# An antibody interface on glycine cleavage system H protein

The target is a bacterial H protein, the small lipoyl-bearing carrier of the glycine cleavage system.

Target sequence: MKPEDLLYRESHEWAAIEEEGGSKIATIGISAFAVEQLTDITYLALPQIGKQVAAGEEIGELESVKAIASIYSPVTGEVIAVNETLPEKLELLNDDAYNDGWVAKIRVTDDSSLSGLLDYAAYTKQCQEG

The binder is an antibody Fv, its heavy and light chains each numbered sequentially.

Starting sequences: VH: QVQLQHSGGGLEQPGGSLRISCAASGFTDDSHAMSWVRQAPGKGLQWVSTISIHIDETHYADSVRGRFTVSRDTSKNMVYLQMNSLRVEDTALYYCVKRVRSRLFWGQGTLVTVSS VL: DIQMTQSPATLSVSPGETVTLSCRASQSVWAELAWYRHKAGQAPMILVSGASTLASGAPARFSGSGYGTEFTLTITSLQSEDFAVYYCLQYMFIPWTFGQGTKVEVK

Co-folded model of the target and the binder:
């Protein structure tokens, strides 16, 4: 996935939206910018498959030696998949944040939740100003 | 209903030792961090120590490093602060603060007084 | 260490007013920002965590917003117990750091 084609939450989650059988599926992960701020990530709590989540709801957690941060859902929907190998290969968050570093897939159940997301230009402007 | 209950505390002489503790109850998820924060008379709050549960890391403010030790008993949902080589400036109301995901829960505090 | 700067230092207001308090972090703390109220002789009362999540037991008149480096706490319809000192706290990075406080006092 190209970062330029993704949507972003202000909390640094990226979302890739794909249409599948009349539903929107969001693949989500953590931006390379955010991963760099945390440094050496040593713990990841994945979202629970089957959980109904609202946009902005806490769905997971990242920890490093110096930081603890929550992962928030960028969309309203149902968690349908998680990257189960990612907790054992956390370097993928650094090395391949927008592909193999994906965290979860969410079936979108409220398309209006997408309207709160930033495009790449808006997101990178936020990162430069913060 | 969640609770953070303090125990220990009291009066000690400079150079002495004291152990304070904090018991967590009513929490359904315990995969987080516990911190000690203190407020000396007439001062603001000061971070003292954190124990990060998942990665088993402990951290200390410079003013207490080498003298204080934070620890926990996971089976009892307890966190402890062992305070050795106490100084008058360690006099404060000590709070435990529990992090559950992004939420913080704050105990009522226990008073530690260090004076001769 | 991350510096937390609150403004204003003091706010003089009447009961029933709506006020907004500000907190700025020296670098992004994402959403790991809490607000608490502290009255002399009492334990701190957590009001908001995760920048915008109302704490259990906190009155609904409190709300938080913000992300990254800029955060606000809004108190609608101030009550008598709301005349106190309000602090922000970042808890993303170790060491945890506190703002210097905003005193809300009766006019």
């Amino acid at each position: 996935m190209k970062p330029e084609d993704l949507l972003y939450r202000e909390s640094h989650e990226w979302a890739a939206i794909e249409e599948e059988g009349g539903s929107k599926i969001a693949t989500i992960g953590i931006s390379a910018f955010a991963v760099e701020q945390l440094t050496d990530i040593t713990y990841l709590a994945l979202p629970q498959i089957g959980k109904q989540v609202a946009a902005g709801e806490e769905i997971g957690e990242l920890e490093s030696v110096k930081a603890i941060a929550s992962i928030y859902s960028p969309v309203t929907g149902e968690v349908i998949a998680v990257n189960e190998t990612l907790p054992e290969k956390l370097e993928l968050l650094n090395d391949d944040a927008y592909n193999d570093g994906w965290v979860a897939k969410i079936r979108v159940t409220d398309d209006s939740s997408l309207s709160g997301l930033l495009d790449y230009a808006a997101y990178t402007k936020q990162c430069q100003e913060g | 209903q969640v609770q953070l209950q303090h125990s220990g505390g009291g009066l000690e002489q400079p150079g002495g030792s004291l152990r304070i503790s904090c018991a967590a109850s009513g929490f359904t998820d315990d995969s987080h961090a516990m911190s000690w924060v203190r407020q000396a008379p007439g001062k603001g709050l000061q971070w003292v120590s954190t124990i990060s549960i998942h990665i088993d890391e402990t951290h200390y403010a410079d003013s207490v490093r080498g003298r204080f030790t934070v620890s926990r008993d996971t089976s009892k949902n307890m966190v402890y602060l062992q305070m050795n080589s106490l100084r008058v400036e360690d006099t404060a109301l000590y709070y435990c603060v529990k992090r559950v995901r992004s939420r913080l829960f704050w105990g009522q505090g226990t008073l530690v007084t260090v004076s001769s | 260490d991350i510096q937390m700067t609150q403004s204003p230092a003091t706010l003089s207001v009447s009961p029933g007013e709506t006020v907004t308090l500000s907190c700025r972090a020296s670098q992004s703390v994402w959403a790991e920002l809490a607000w608490y109220r502290h009255k002399a002789g009492q334990a701190p009362m957590i009001l908001v965590s995760g920048a915008s999540t109302l704490a259990s037991g906190a009155p609904a008149r409190f709300s938080g917003s913000g992300y990254g480096t800029e955060f606000t706490l809004t108190i609608t319809s101030l009550q008598s117990e709301d005349f106190a000192v309000y602090y922000c706290l970042q808890y993303m990075f170790i060491p945890w750091t506190f703002g210097q406080g905003t005193k809300v006092e009766v006019k």

The site follows the target from Glu58 to Tyr72, through an acidic strand, a loop at Val65 and Lys66, and a second strand carrying Ile68. Thr42 and Tyr43 lie on one side, and His12 and a helix bearing Gln37 on the other. Below, antibody residues are marked heavy or light, and unmarked residues belong to the target.

All structures and binding changes described here are computational predictions, not observations. Each design is made from, and compared with, the best one so far, called the template.

## Around the Val65–Lys66 loop

The first design changes heavy glutamate 57 to alanine, in CDR-H2, where the glutamate only grazes Val65. The mutation is predicted to be tolerated, and the template stays as it is. Alanine makes no steady contact, which suggests that this glutamate contributes little here.

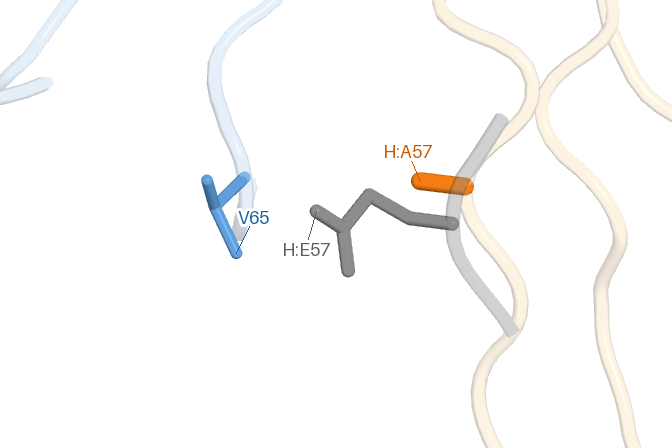
Heavy glutamate 57 to alanine beside Val65, with the old side chain gray, the new one orange and target residues blue. Only one of the repeated predictions is pictured each time, with dashes for its possible hydrogen bonds; the discussion ignores those that don't recur across predictions.

In CDR-L3, light Phe93 rests against Lys66 and Ala67. With light phenylalanine 93 to tryptophan, the modelled interaction gets stronger, and this design becomes the template. Tryptophan packs on Ala67, while neighbouring light Ile94 now packs on Lys66. The larger ring may seat the loop better, although the contacts alone do not establish why.

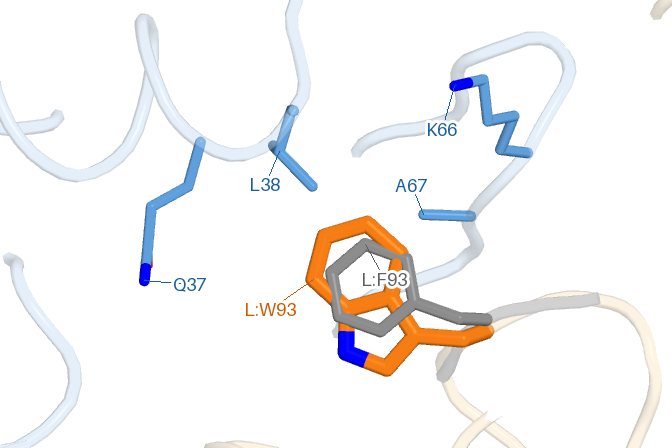
Light phenylalanine 93 to tryptophan, with Gln37, Leu38, Lys66 and Ala67.

## The Ile68 strand and its neighbours

The next design combines heavy serine 102 to glutamate, light glutamate 32 to aspartate and light tyrosine 91 to arginine. The serine hydrogen-bonds to Glu58, and the tyrosine brushes Ile68. Light Glu32 packs on Ala69 and hydrogen-bonds to Tyr72 and the Ser70 backbone. The combination ranks lower. Heavy Glu102 keeps a backbone bond but puts negative charge beside Glu58, the shorter aspartate loses both hydrogen bonds, and the arginine stays marginal. Charge repulsion is one plausible cause.

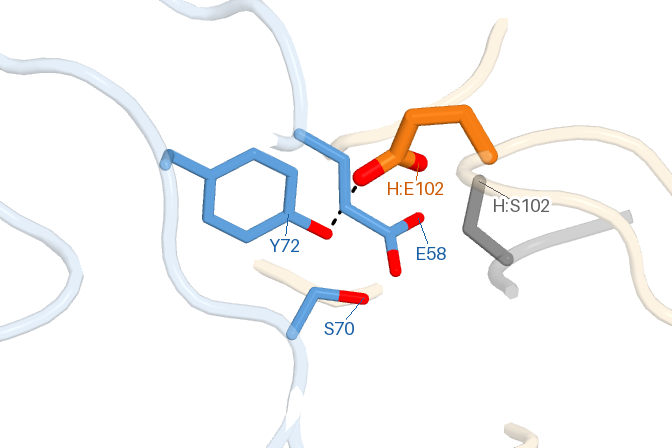
Heavy serine 102 to glutamate, with Glu58, Ser70 and Tyr72.

Light Trp30, in CDR-L1, covers His12, Ala34, Leu38 and Ala69 and hydrogen-bonds to Gln37, while heavy Ile55 packs on Thr42. Light tryptophan 30 to tyrosine is joined by heavy isoleucine 55 to valine and, at the Ser70 and Tyr72 contact, light glutamate 32 to leucine. Predicted binding diminishes sharply. Tyrosine retains only His12 and Gln37, valine and leucine hardly reach the target, and heavy His59 loses Val65. With so many contacts thinning together, no single mutation can be blamed.

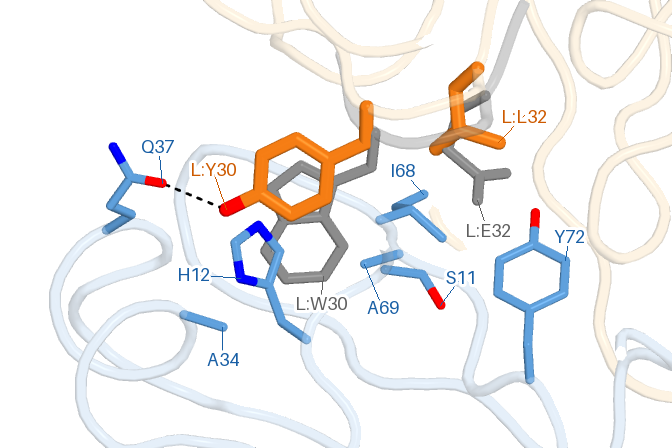
Light tryptophan 30 to tyrosine and glutamate 32 to leucine, with His12, Ala34, Gln37, Ala69 and Tyr72 among the target residues.

Another design makes heavy histidine 59 to tyrosine, light methionine 92 to serine and light tryptophan 93 to isoleucine. The histidine packs on Val65 and bonds to its backbone, the methionine pairs backbone to backbone with Ile68, and the tryptophan lies on Ala67. The modelled interaction gets much weaker. The contacts at heavy 59 and light 92 survive, but isoleucine packs on Lys66 instead, and light Trp30 loses its bond to Gln37. Reduced bulk in CDR-L3 may be responsible.

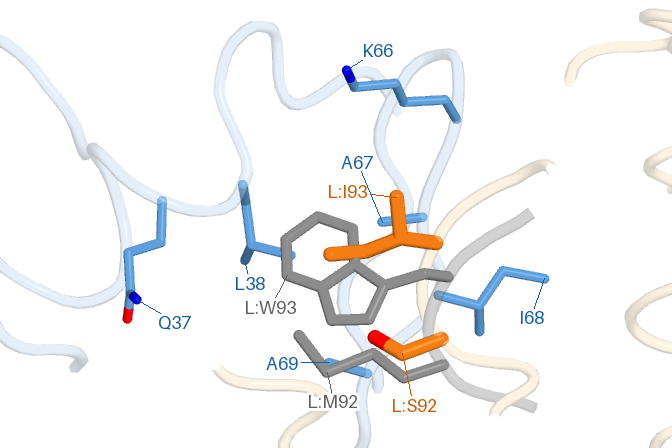
Light methionine 92 to serine and tryptophan 93 to isoleucine, with Gln37, Leu38 and Lys66 through Ala69.

Light tyrosine 91 to glycine removes a ring that only skims Ile68. This mutation is predicted to be damaging. Glycine is similarly peripheral, but elsewhere light Ala31 loses its packing on Tyr72, and heavy His54 on Glu63. The tyrosine probably supports the antibody's own loops.

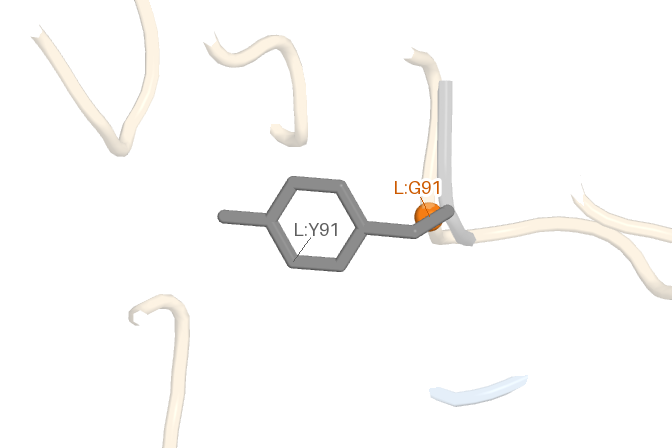
Light tyrosine 91 to glycine, with no target residue near enough to draw.

Heavy histidine 32 to arginine alters a CDR-H1 residue that packs on and hydrogen-bonds to Glu61. It comes with light glutamate 32 to lysine, reversing the charge by Ser70 and Tyr72, and light tryptophan 93 to phenylalanine, over Ala67. This design ranks far lower. The complex cannot be placed reliably, so there are no contacts to explain the result.

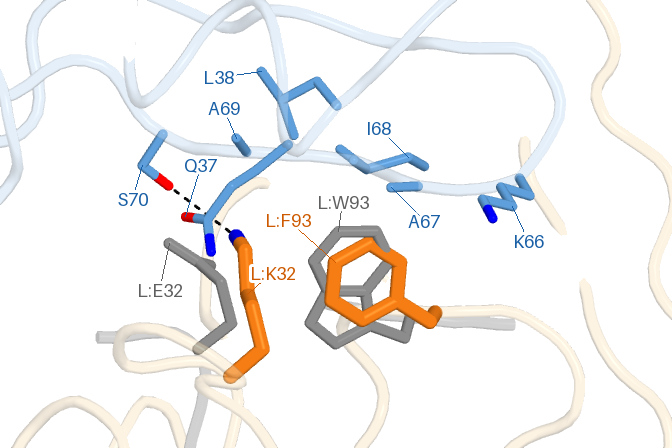
Light glutamate 32 to lysine and tryptophan 93 to phenylalanine, with Gln37, Leu38 and Lys66 through Ser70.

Light Ile94 both packs on Lys66 and forms a backbone-to-backbone bond with it. Light isoleucine 94 to leucine is predicted to diminish binding. The bond persists, but leucine does not pack on the lysine, which light Trp93 now touches. Since the two residues are isomers, the position of the branch seems to matter.

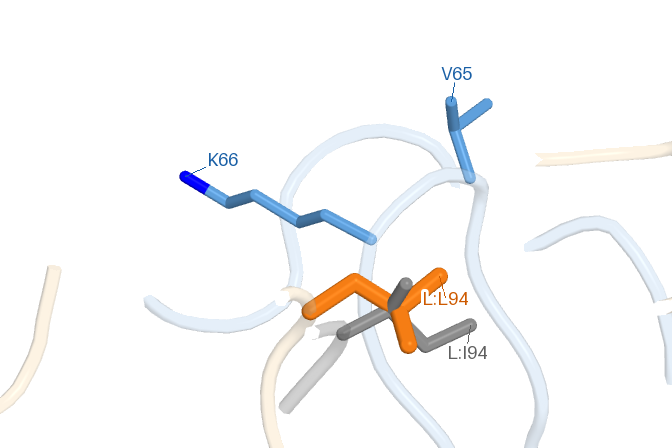
Light isoleucine 94 to leucine, with Val65 and Lys66.

## Heavy-chain loops at Tyr43, Glu63 and Ile68

Heavy His54 packs on Tyr43 and Glu63, and heavy Arg99, in CDR-H3, packs on Ile68 and bonds to its backbone. Heavy histidine 54 to asparagine and arginine 99 to phenylalanine are combined with light isoleucine 94 to methionine, at Lys66. The result is predicted to be severely damaging. Asparagine keeps Tyr43 and hydrogen-bonds to Glu63, while methionine packs on Ile68 instead of Lys66. Phenylalanine also packs on Ile68 but cannot donate arginine's hydrogen bond, which may account for part of the loss.

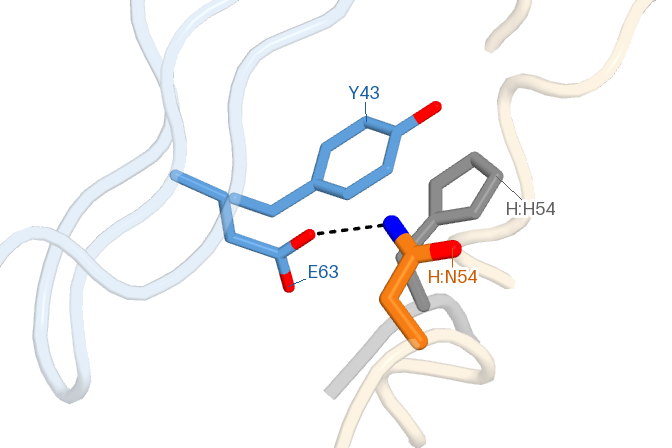
Heavy histidine 54 to asparagine, with Tyr43 and Glu63.

Heavy histidine 54 to asparagine is then joined by heavy histidine 32 to glycine and isoleucine 53 to glutamate. The histidines touch Tyr43 and Glu63, and Glu61, respectively, whereas the isoleucine has no steady partner. The design ranks about level with the template, which is retained. Glycine loses Glu61 and asparagine merely brushes Thr42, but heavy Glu53 packs on Tyr43 and bonds through its backbone to Glu63. Gains and losses may cancel.

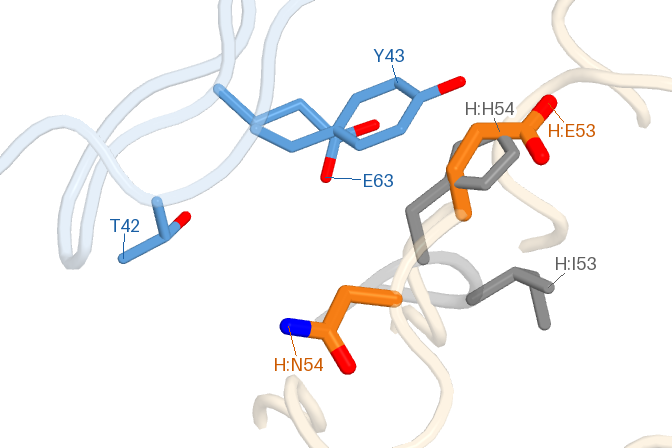
Heavy histidine 54 to asparagine and isoleucine 53 to glutamate, with Thr42, Tyr43 and Glu63.

Heavy arginine 99 to isoleucine changes only the residue that packs on Ile68 and bonds to its backbone. The modelled interaction becomes far weaker. Isoleucine makes no steady target contact, so arginine's long reach and polar tip appear well suited to this exposed strand.

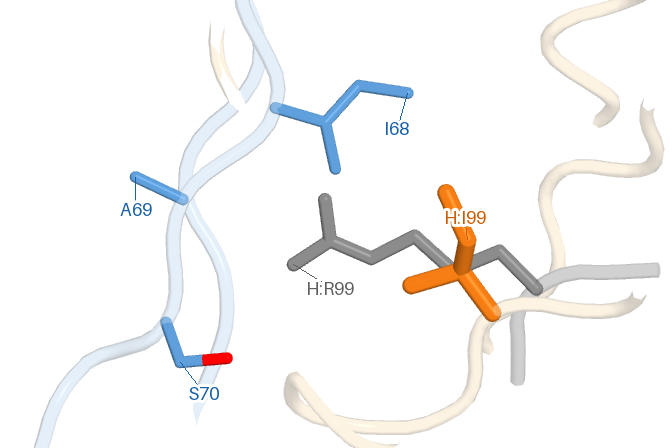
Heavy arginine 99 to isoleucine, with Ile68, Ala69 and Ser70.

The same Ile68 contact is altered by heavy arginine 99 to histidine, together with heavy glutamate 57 to aspartate, at the fringe of Val65, and light isoleucine 94 to phenylalanine, on Lys66. The trio ranks lower. Histidine finds no steady partner, aspartate grazes Thr42, and heavy His59 loses Val65. Phenylalanine spreads over Lys66, Ala67 and Ile68, apparently without making up the difference.

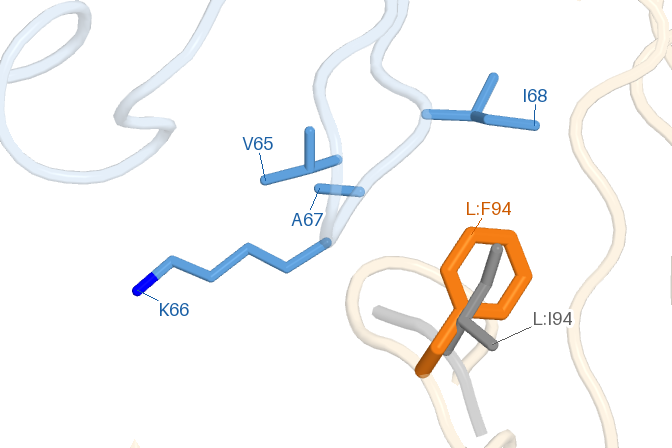
Light isoleucine 94 to phenylalanine, with Val65 through Ile68.

A further design combines heavy histidine 54 to asparagine, glutamate 57 to glutamine and serine 102 to leucine. The original residues respectively pack on Tyr43 and Glu63, skim Val65 and hydrogen-bond to Glu58. Predicted binding diminishes. Asparagine keeps Tyr43 and bonds to Glu63, and glutamine remains peripheral. Leucine packs on Glu58 and Tyr72 but retains only the backbone bond. Losing the serine hydroxyl may be costly, though heavy His59 again leaves Val65.

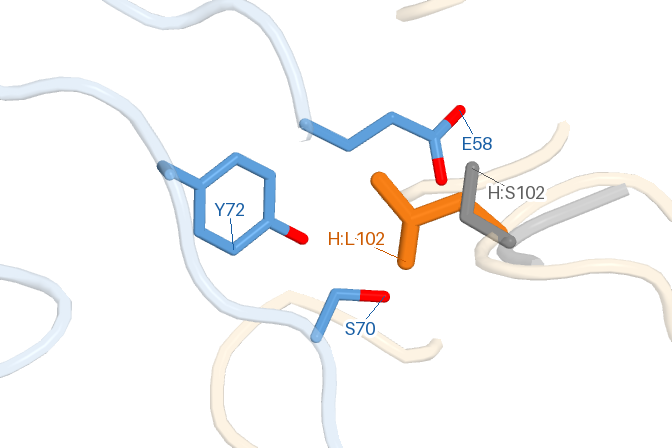
Heavy serine 102 to leucine, with Glu58, Ser70 and Tyr72.

## The acidic strand and the light-chain face

Heavy alanine 33 to leucine enlarges a residue just within reach of Ile68. With it come heavy histidine 54 to arginine, at Tyr43 and Glu63, and light glutamate 32 to serine, at Ala69, Ser70 and Tyr72. The set is predicted to be advantageous and becomes the template. Leucine packs on Ile68, and arginine keeps histidine's packing while forming salt bridges with Glu61 and Glu63. Serine gives up the glutamate's contacts, so these are dispensable in this setting. Better charge matching and added hydrophobic contact are likely reasons, but their shares cannot be separated.

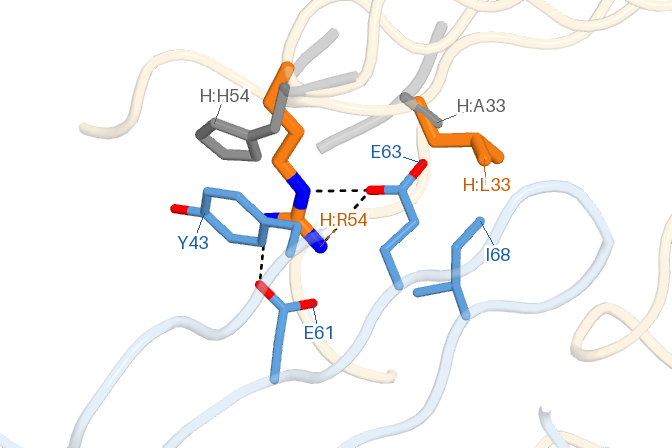
Heavy histidine 54 to arginine and alanine 33 to leucine, with Tyr43, Glu61, Glu63 and Ile68.

Heavy Arg101 sits near the like charge of Lys51, light Trp30 still spans His12, the Gln37 helix and Ala69, and light Ala31 now only brushes Tyr72. Heavy arginine 101 to phenylalanine, with light tryptophan 30 to tyrosine and alanine 31 to glycine, is predicted to boost binding, giving a new template. Phenylalanine lies along Glu58, Ile59, Gly60 and Glu61, plausibly replacing repulsion with broad packing. Tyrosine packs on His12, Gln37 and Ala69 and keeps the Gln37 bond, while glycine stays marginal. Heavy Arg99 loses its hydrogen bond but still packs on Ile68. Light Tyr30 also appeared in a much lower-ranked design, so a mutation cannot be judged apart from its companions.

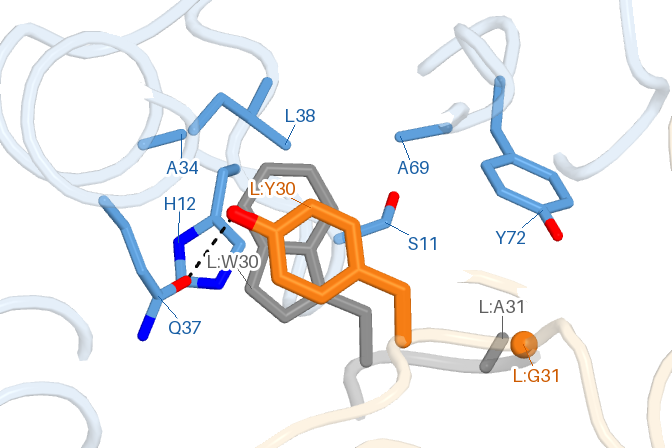
Light tryptophan 30 to tyrosine and alanine 31 to glycine, with His12, Gln37, Ala69 and Tyr72 among the target residues.

Heavy arginine 99 to serine is next combined with light methionine 92 to alanine and tryptophan 93 to glutamate. Together, the original residues cover Lys66, Ala67 and Ile68. The design ranks much lower, and no dependable binding arrangement emerges. Shrinking three central side chains may strip away too much packing, but no contacts are available to confirm this.

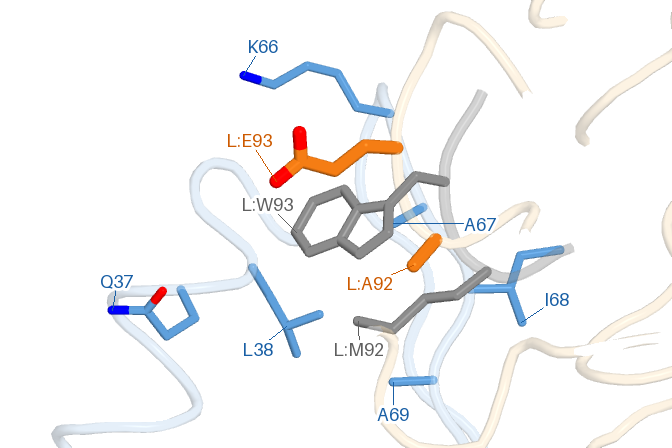
Light methionine 92 to alanine and tryptophan 93 to glutamate, with Gln37, Leu38 and Lys66 through Ala69.

## The assembled interface

The best design carries heavy Leu33, Arg54 and Phe101 with light Tyr30, Gly31, Ser32 and Trp93. It ranks far higher than the starting antibody, and its interface is predicted with confidence.

Final sequences: VH: QVQLQHSGGGLEQPGGSLRISCAASGFTDDSHLMSWVRQAPGKGLQWVSTISIRIDETHYADSVRGRFTVSRDTSKNMVYLQMNSLRVEDTALYYCVKRVFSRLFWGQGTLVTVSS VL: DIQMTQSPATLSVSPGETVTLSCRASQSVYGSLAWYRHKAGQAPMILVSGASTLASGAPARFSGSGYGTEFTLTITSLQSEDFAVYYCLQYMWIPWTFGQGTKVEVK

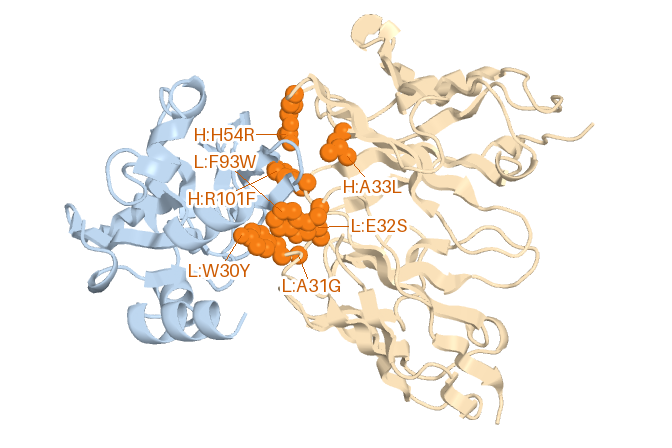
The final complex, with the target pale blue, the antibody pale orange and the mutated side chains as orange spheres.

The predictions favor a binder that covers Val65 through Ile68 closely. Light 92 and 94 supply backbone hydrogen bonds, with tryptophan preferred at light 93 and isoleucine at light 94. Heavy His59 holds Val65, and heavy Leu33 and the long Arg99 meet Ile68.

Along the acidic strand, the favored combination is a positive charge at heavy 54 for Glu61 and Glu63, an aromatic ring at heavy 101, and a small hydroxyl at heavy 102 for Glu58. On the other flank, light 30 suits an aromatic residue able to hydrogen-bond to Gln37.

The predictions argue against replacing heavy Arg99, removing the supporting ring of light Tyr91 or even subtly reshaping light Ile94. Less certainly, because these changes come in combinations, they also discourage stripping bulk from CDR-L3 and placing like charges beside Glu58 or Lys51.